A nanobody against the HigA antidote protein

The starting design was a 113-residue nanobody that sat with CDR2 and CDR3 against a bacterial HigA-family antitoxin, an addiction module antidote protein.

Target: MVRVPKYGPPTHPGEMLFEEFLEPLKMTQVELAERLGVSYPRINELIHGKRGVTPDTALRLERLFGMEAQFWLNLQLAWDLYHVSHSPSAKVIRKIKLLPGLARGVNG

Starting nanobody: QVQLQESGGGLVQPGGSLRLSCAASGTSSFSSVVGWYRQAPGKERELVASIINDDIIRYAESVEGRFTISRDNVKNTLYLQMNSLKPEDTAMYYCRDRLLGSWGQGTQVTVSS

Co-folded model of the target and the binder:
């Protein structure tokens, strides 16, 4: 019998923002929006996973918290890849064939 | 995908210690964003300790000074050293790779006299 770990989506950038920054600093979403110079709905939607991090938001977060924009964008990338890979598009994507002669090398 | 398996839970008396381990296997190793969560009966799952961006370590206020998160990249294992355990630390403990989205199945920690 094989135990298979539970799999789910990676951490959304909004979840990361809440868990590692807002909650420990006791910063409200209103205060965050004010400090970033963006609207409250933009922050609320980000925190609740209804909106992604854009490069603009990532750069603002870098300025405020000192965590690189790329950190936020990597989280967003992982999130987006997960959801496309588990969407109806995944079936179509898997049918795309590798061009002849573009074989991949050995991976570790 | 990475498969995660926790171990090291058990029953201990208040003031005792446990070391939890989380072994990673499958097609990849742990990412740069990992953590331990816990869920007590009737409560929501909460983050207890994390390693983010490869080297930034954070703890929930309730466990800071008592718990230590660490990793061994050679063994592909994440650890949680839990000292000075209290009854309120009683929970199912889960490891998670937060970038890859993997969760372990959990290991029970029970602290009671």
């Amino acid at each position: 019998m094989v135990r298979v770990p539970k799999y789910g989506p990676p951490t959304h950038p909004g979840e990361m923002l809440f868990e590692e920054f807002l909650e420990p600093l006791k910063m409200t979403q209103v205060e965050l929006a004010e400090r970033l110079g963006v609207s409250y709905p933009r922050i609320n939607e980000l925190i609740h996973g209804k909106r992604g991090v854009t490069p603009d938001t990532a750069l603002r977060l870098e300025r405020l918290f000192g965590m690189e924009a790329q950190f936020w964008l990597n989280l967003q990338l992982a999130w987006d890849l997960y959801h496309v890979s588990h969407s109806p598009s995944a079936k179509v994507i898997r049918k795309i064939k590798l061009l002849p002669g573009l074989a991949r090398g050995v991976n570790g | 995908q990475v498969q995660l398996q926790e171990s090291g839970g058990g029953l201990v008396q208040p003031g005792g210690s446990l070391r939890l381990s989380c072994a990673a296997s499958g097609t990849s190793s742990f990412s740069s964003v990992v953590g331990w969560y816990r869920q007590a009966p009737g409560k929501e799952r909460e983050l207890v300790a994390s390693i983010i961006n490869d080297d930034i370590i954070r703890y929930a206020e309730s466990v800071e000074g008592r718990f230590t998160i660490s990793r061994d990249n050679v063994k592909n294992t994440l650890y949680l050293q839990m000292n000075s355990l209290k009854p309120e630390d009683t929970a199912m403990y889960y490891c998670r790779d937060r970038l890859l989205g993997s969760w372990g199945q959990g290991t029970q920690v029970t602290v009671s006299s």

Numbering is sequential along each chain, and mutations are always in the nanobody. CDR3 followed the target's loop from K6 to T11 and reached its helices, with nanobody R98 pairing with target E19 and E20. CDR2 covered target E20, M67 and F71. All structures and outcomes here were computed, and none was confirmed by experiment.

1. The first mutant combined R96G and L99K in CDR3. R96 had hydrogen-bonded to target P9 and T11 and paired with E15, while L99 lay against target N74, L75 and A78. Binding was expected to decrease sharply relative to the start. No reliable pose emerged, perhaps because polar contacts were removed just as a charge entered a largely nonpolar site.

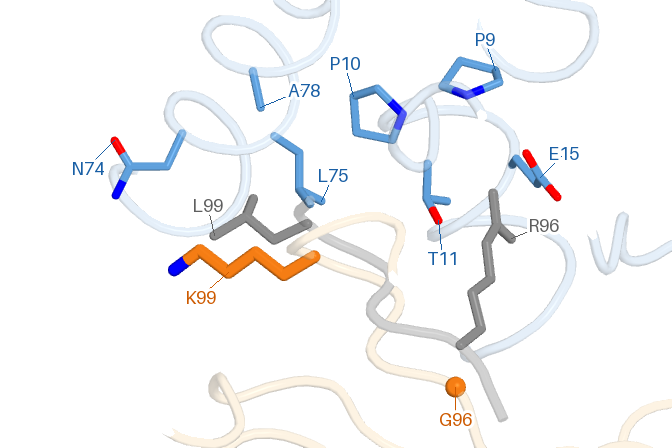
L99K and R96G near target T11, E15 and L75, with old side chains gray, new ones orange and target residues blue. Throughout, dashed lines are the polar contacts of just the one model drawn; the discussion ignores those that don't recur across predictions.

2. N53G in CDR2 came with L99I. N53 had touched target M67 and F71 and hydrogen-bonded to E68, and L99 was on its helical patch. The modelled interface was much less stable, with no dependable pose. Either the lost asparagine or isoleucine's different branching could have been responsible.

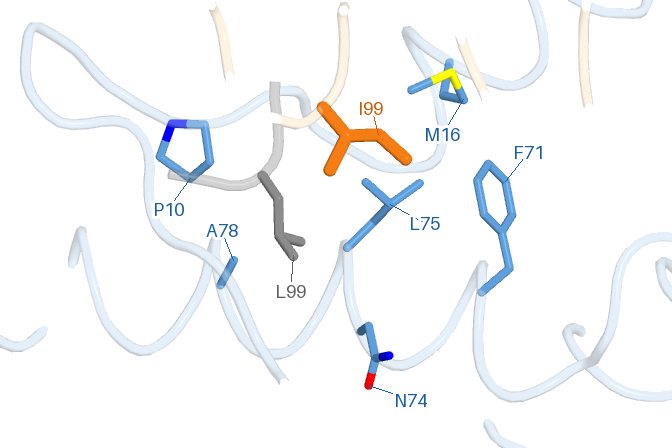
L99I beside target N74, L75 and A78.

3. I56R and S102N changed residues resting on target M67 and Y7, respectively. The nanobody was predicted to bind better, and this mutant became the incumbent, the design to beat. R56 kept M67 and added a salt bridge to target E68, a plausible source of the gain, whereas N102 only grazed Y7. Nanobody S29 and L100 also picked up target R3, although G101 lost a backbone hydrogen bond to target G8.

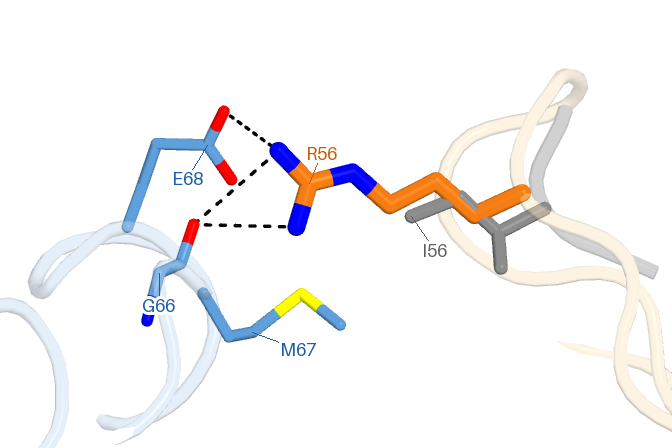
I56R beside target G66, M67 and E68.

4. R56H altered the arginine on target M67 and E68, and G101A a CDR3 glycine skimming target G8, P9 and P10. Predicted affinity went down steeply, and the complex could not be placed with confidence. Histidine is shorter and mostly uncharged, and alanine may have crowded the loop.

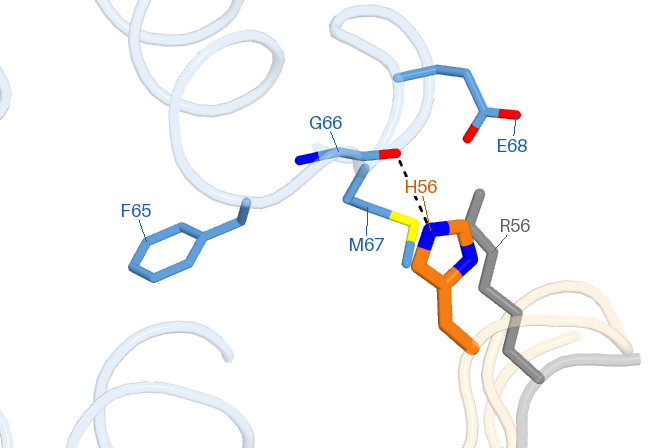
R56H beside target M67 and E68.

5. V33I enlarged a CDR1 residue just reaching target M16 and F71, while L99I reshaped the leucine on target L75 and A78. The pair was a predicted downgrade to binding. I33 packed against both its neighbours, but I99 made only glancing contact and the hold on target R3 went. Leucine's shape probably suited that helix better.

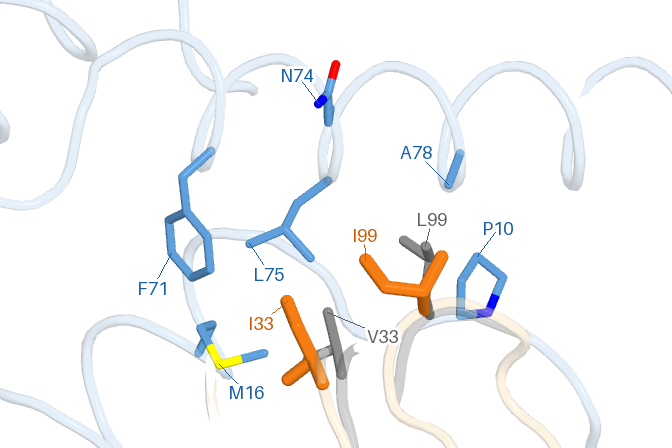
L99I and V33I near target M16, F71, L75 and A78.

6. S29G and S50N replaced two serines, the first bonded through backbone to target R3 and the second hydrogen-bonded to target E20. Together they weakened computed binding. N50 kept its bond, but the pose shifted, G29 had no steady partner, and nanobody R96 and L100 let go of target T11 and R3.

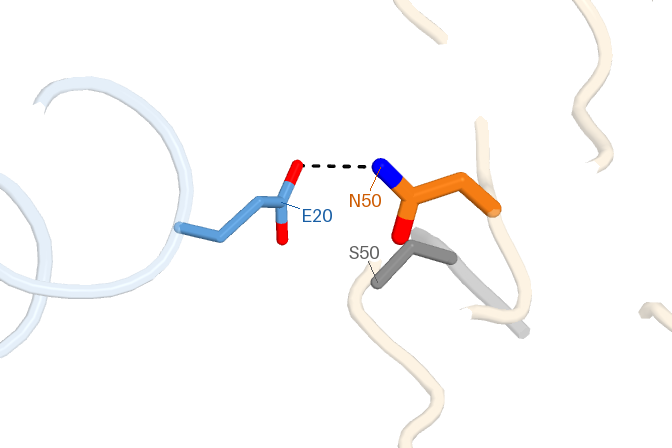
S50N beside target E20.

7. S50N, again at the hydrogen bond to target E20, was paired with I52F, where isoleucine had covered target E20, M67 and F71. Binding was expected to fall below the incumbent's. F52 added target M16, but the pose moved and the same T11 and R3 contacts disappeared. Both N50 mutants shifted, suggesting that asparagine reached E20 only by displacing the nanobody.

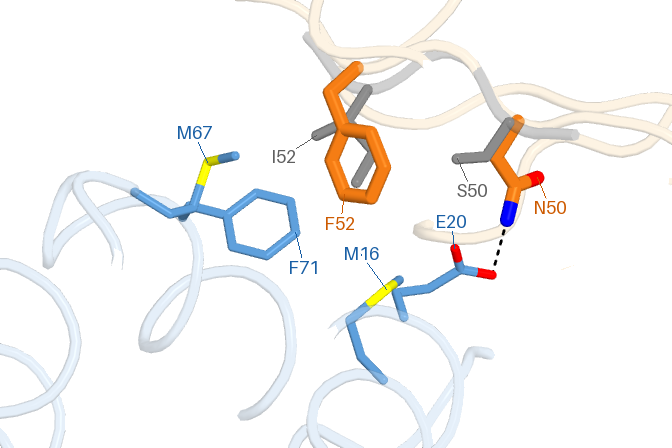
I52F and S50N near target M16, E20, M67 and F71.

8. S50W put tryptophan at the serine bonded to target E20, and L100D put an acid at the CDR3 leucine lying on target R3. The predicted interface was far less stable, and no convincing pose was found. An indole may simply have been too large for the serine's place.

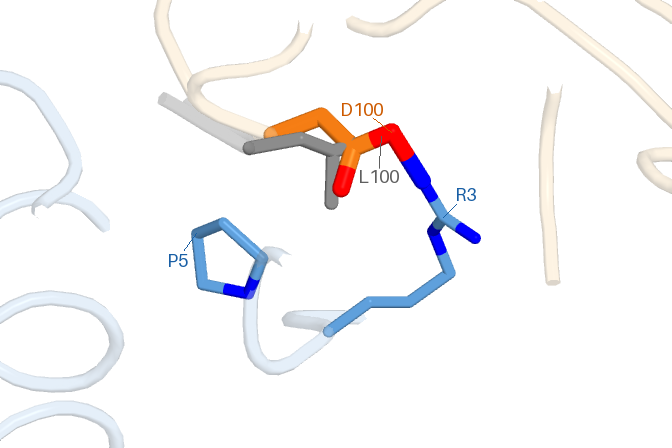
L100D beside target R3 and P5.

9. R56L and R96V exchanged two arginines for aliphatic residues. R56 had engaged target M67 and E68, and R96 had hydrogen-bonded to target P9 and T11. The nanobody was predicted to bind much worse and had no trustworthy pose. Neither replacement could make those polar contacts, but their effects were not separable.

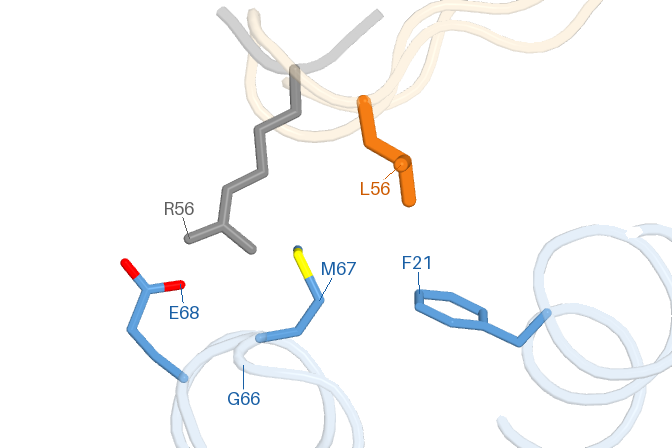
R56L near target F21, M67 and E68.

10. S28E changed a CDR1 serine at the edge of target R3, and R96M the arginine bonded to target P9 and T11. Predicted affinity rose greatly, and both mutations were carried forward. E28 formed a salt bridge with target K6, while M96 merely brushed P9 and T11. The new charge pair may have helped, and R96's hydrogen bonds were evidently dispensable here.

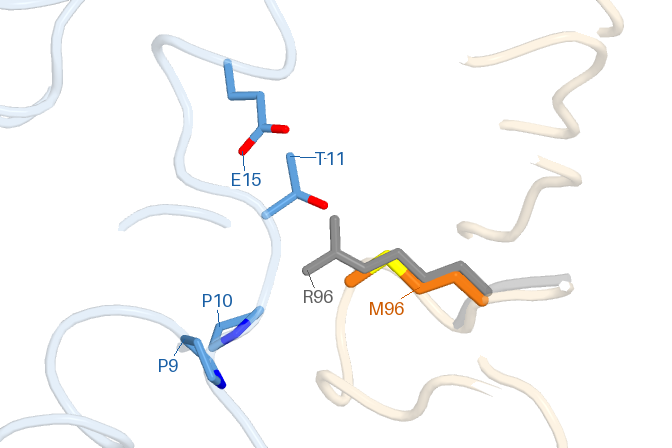
R96M near target P9, T11 and E15.

11. F30M altered a residue marginally touching target R3. R58L, in CDR2, removed an arginine that had hydrogen-bonded and paired with target E20 and packed on P24. This was a predicted upgrade, and it became the incumbent. M30 stayed peripheral, and L58 retained the packing on E20 and P24. R56 now bonded to the E20 backbone, perhaps making a second CDR2 arginine unnecessary, and E28 switched to target R3.

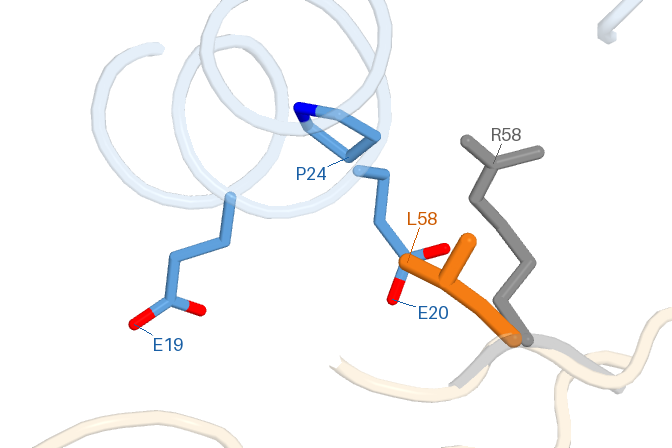
R58L beside target E19, E20 and P24.

12. V33A trimmed the valine on target F71, and L100D replaced the leucine on target R3. Modelled binding was essentially unchanged, so the incumbent stayed. A33 made only light contact, while D100 formed a salt bridge with R3, possibly in compensation. This tolerance of aspartate pointed to S50W as the trouble in mutant 8, although the background differed.

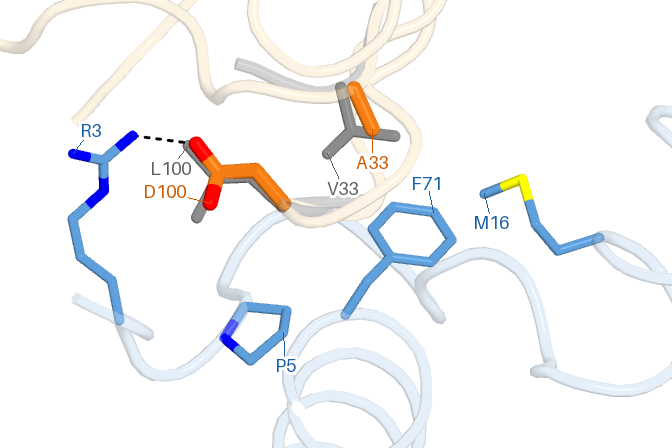
L100D and V33A near target R3, M16 and F71.

13. E28Y and S29K changed adjacent CDR1 residues holding target R3, by a salt bridge and a backbone hydrogen bond, respectively. Binding was expected to increase, and the mutant took over as incumbent. Y28 scarcely reached R3, and K29 kept the backbone bond. With a salt bridge gone and nothing new formed, the contacts did not explain the gain.

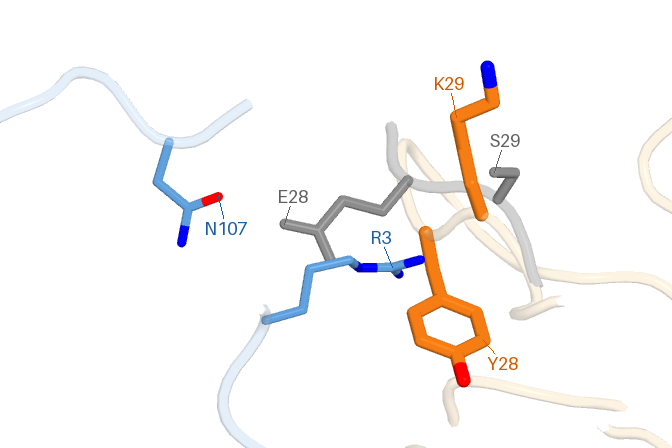
S29K and E28Y near target R3 and N107.

14. M30Y and G101H enlarged two lightly engaged residues, beside target R3 and target G8 to P10, respectively. The computed interface was much less stable. Y30 remained marginal, while H101 packed on target T11 and hydrogen-bonded to E15. Framework Y37 traded target E19 for E20, and framework Q3 left target Y7, so accommodating histidine may have disturbed the wider fit.

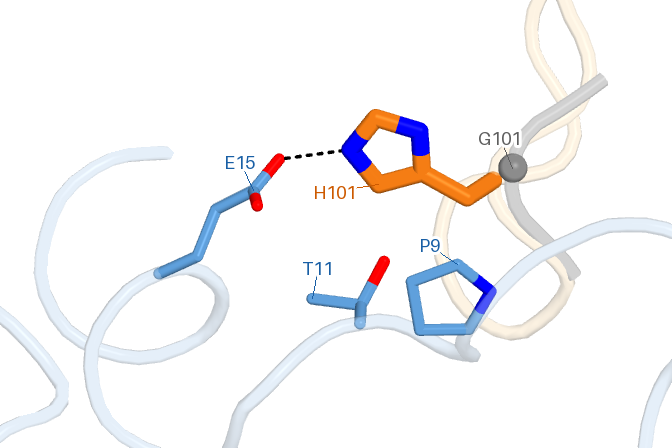
G101H near target P9, T11 and E15, with the old binder laid onto the new pose.

15. L58F changed the leucine on target E20 and P24, and G101A the glycine alongside target G8 to P10. The nanobody was predicted to bind far worse, with no credible pose. All three mutants giving position 101 a side chain had fared very badly, suggesting a need for glycine, though each carried a second mutation.

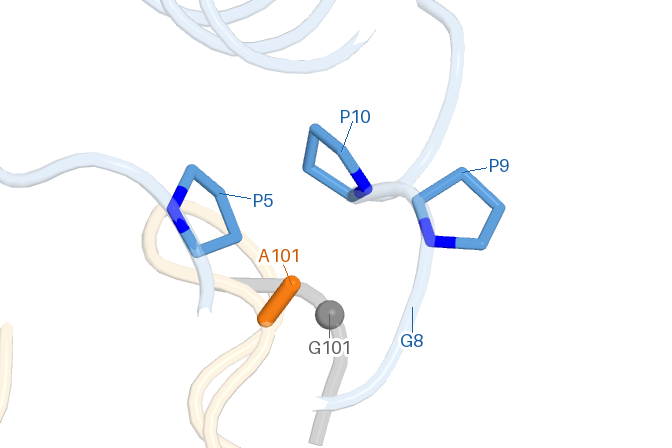
G101A beside target G8, P9 and P10.

16. R56I and N102S restored two starting residues. R56 by now held target E20 through a salt bridge and a hydrogen bond and lay on F21 and M67, while N102 just grazed target Y7. Predicted affinity dropped heavily, leaving the pose uncertain. Isoleucine had served at the start, but with R58 gone, E20 may have needed this arginine.

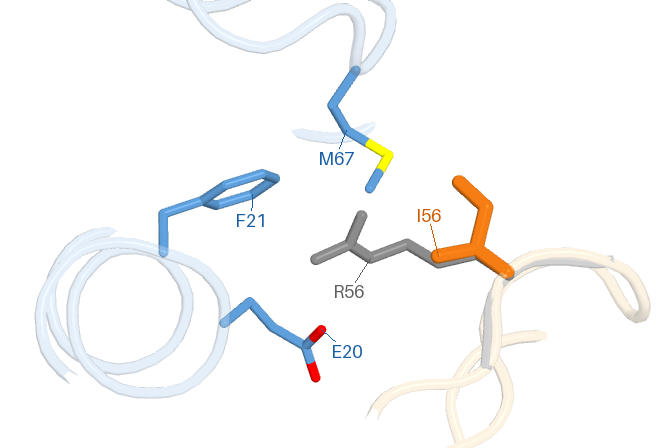
R56I near target E20, F21 and M67, with the variant laid onto the earlier design's pose.

17. Y28I changed a residue on the fringe of target R3, and L99G removed the side chain packed on target L75. This was a severe predicted downgrade, without a reliable pose. Losing the leucine's hydrophobic contact seemed the likelier cause, consistent with the other mutants at position 99.

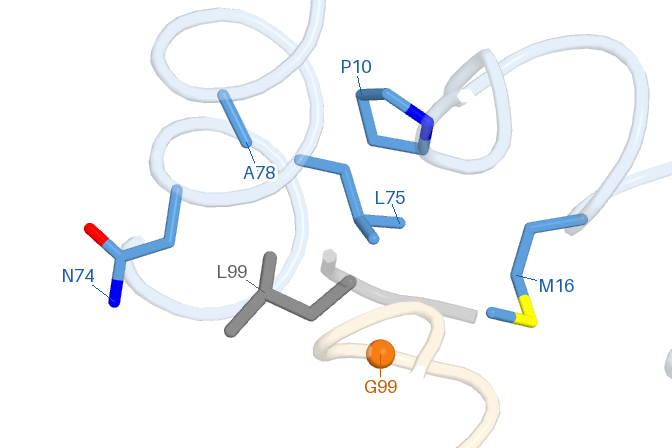
L99G near target N74, L75 and A78.

18. I52M replaced the isoleucine on target E20 and F71, and N102D the asparagine lightly touching target Y7. They greatly weakened predicted binding. M52 kept its partners and added target M16, D102 remained marginal, and nanobody Y37 lost its packing on target E19. These modest changes did not account for so large a drop.

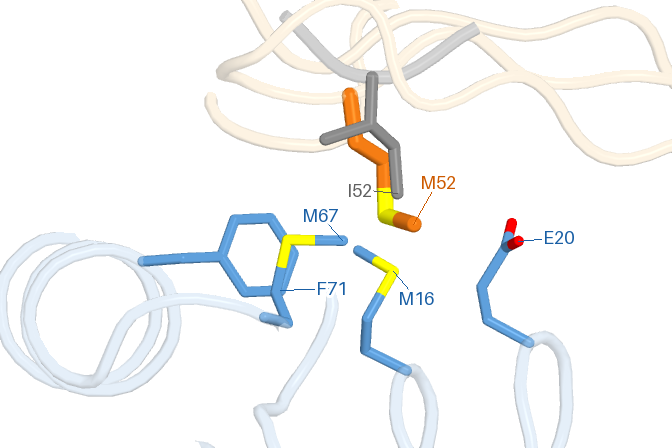
I52M near target M16, E20, M67 and F71.

The best design was mutant 13, carrying S28Y, S29K, F30M, I56R, R58L, R96M and S102N. It had a confidently modelled interface and was predicted to bind far better than the start.

Final nanobody: QVQLQESGGGLVQPGGSLRLSCAASGTYKMSSVVGWYRQAPGKERELVASIINDDRILYAESVEGRFTISRDNVKNTLYLQMNSLKPEDTAMYYCMDRLLGNWGQGTQVTVSS

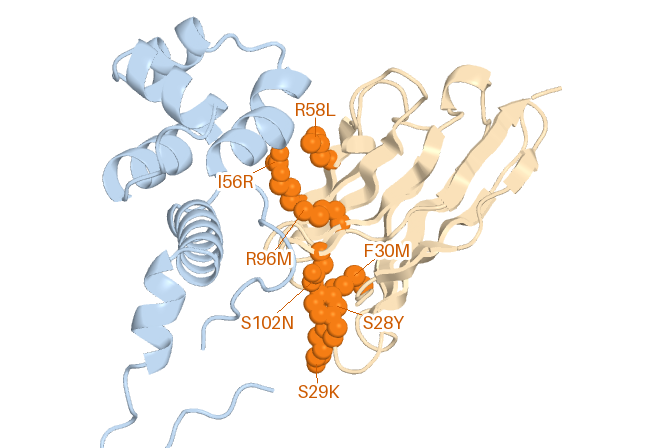
The final complex, target pale blue and binder pale orange, with side chains that differ from the start as orange spheres.

The predictions favored a binder organized around the target's acidic E19 and E20, with arginines at nanobody positions 56 and 98, a small hydrogen-bonding serine at 50, and Y37 bonded to E19. Around this they favored aliphatic packing, with nanobody V33 and I52 on target F71, L58 on target P24 and L99 on target L75. At the edges, nanobody E61 paired with target K26, while target R3 took a backbone bond from position 29 and either leucine or aspartate at 100.

The predictions disfavored enlarging nanobody S50 or G101 and replacing R56, I52 or L99, though these preferences were inferred from paired mutations. Extra contacts alone were a poor guide, since several mutants gained some and still lost predicted affinity.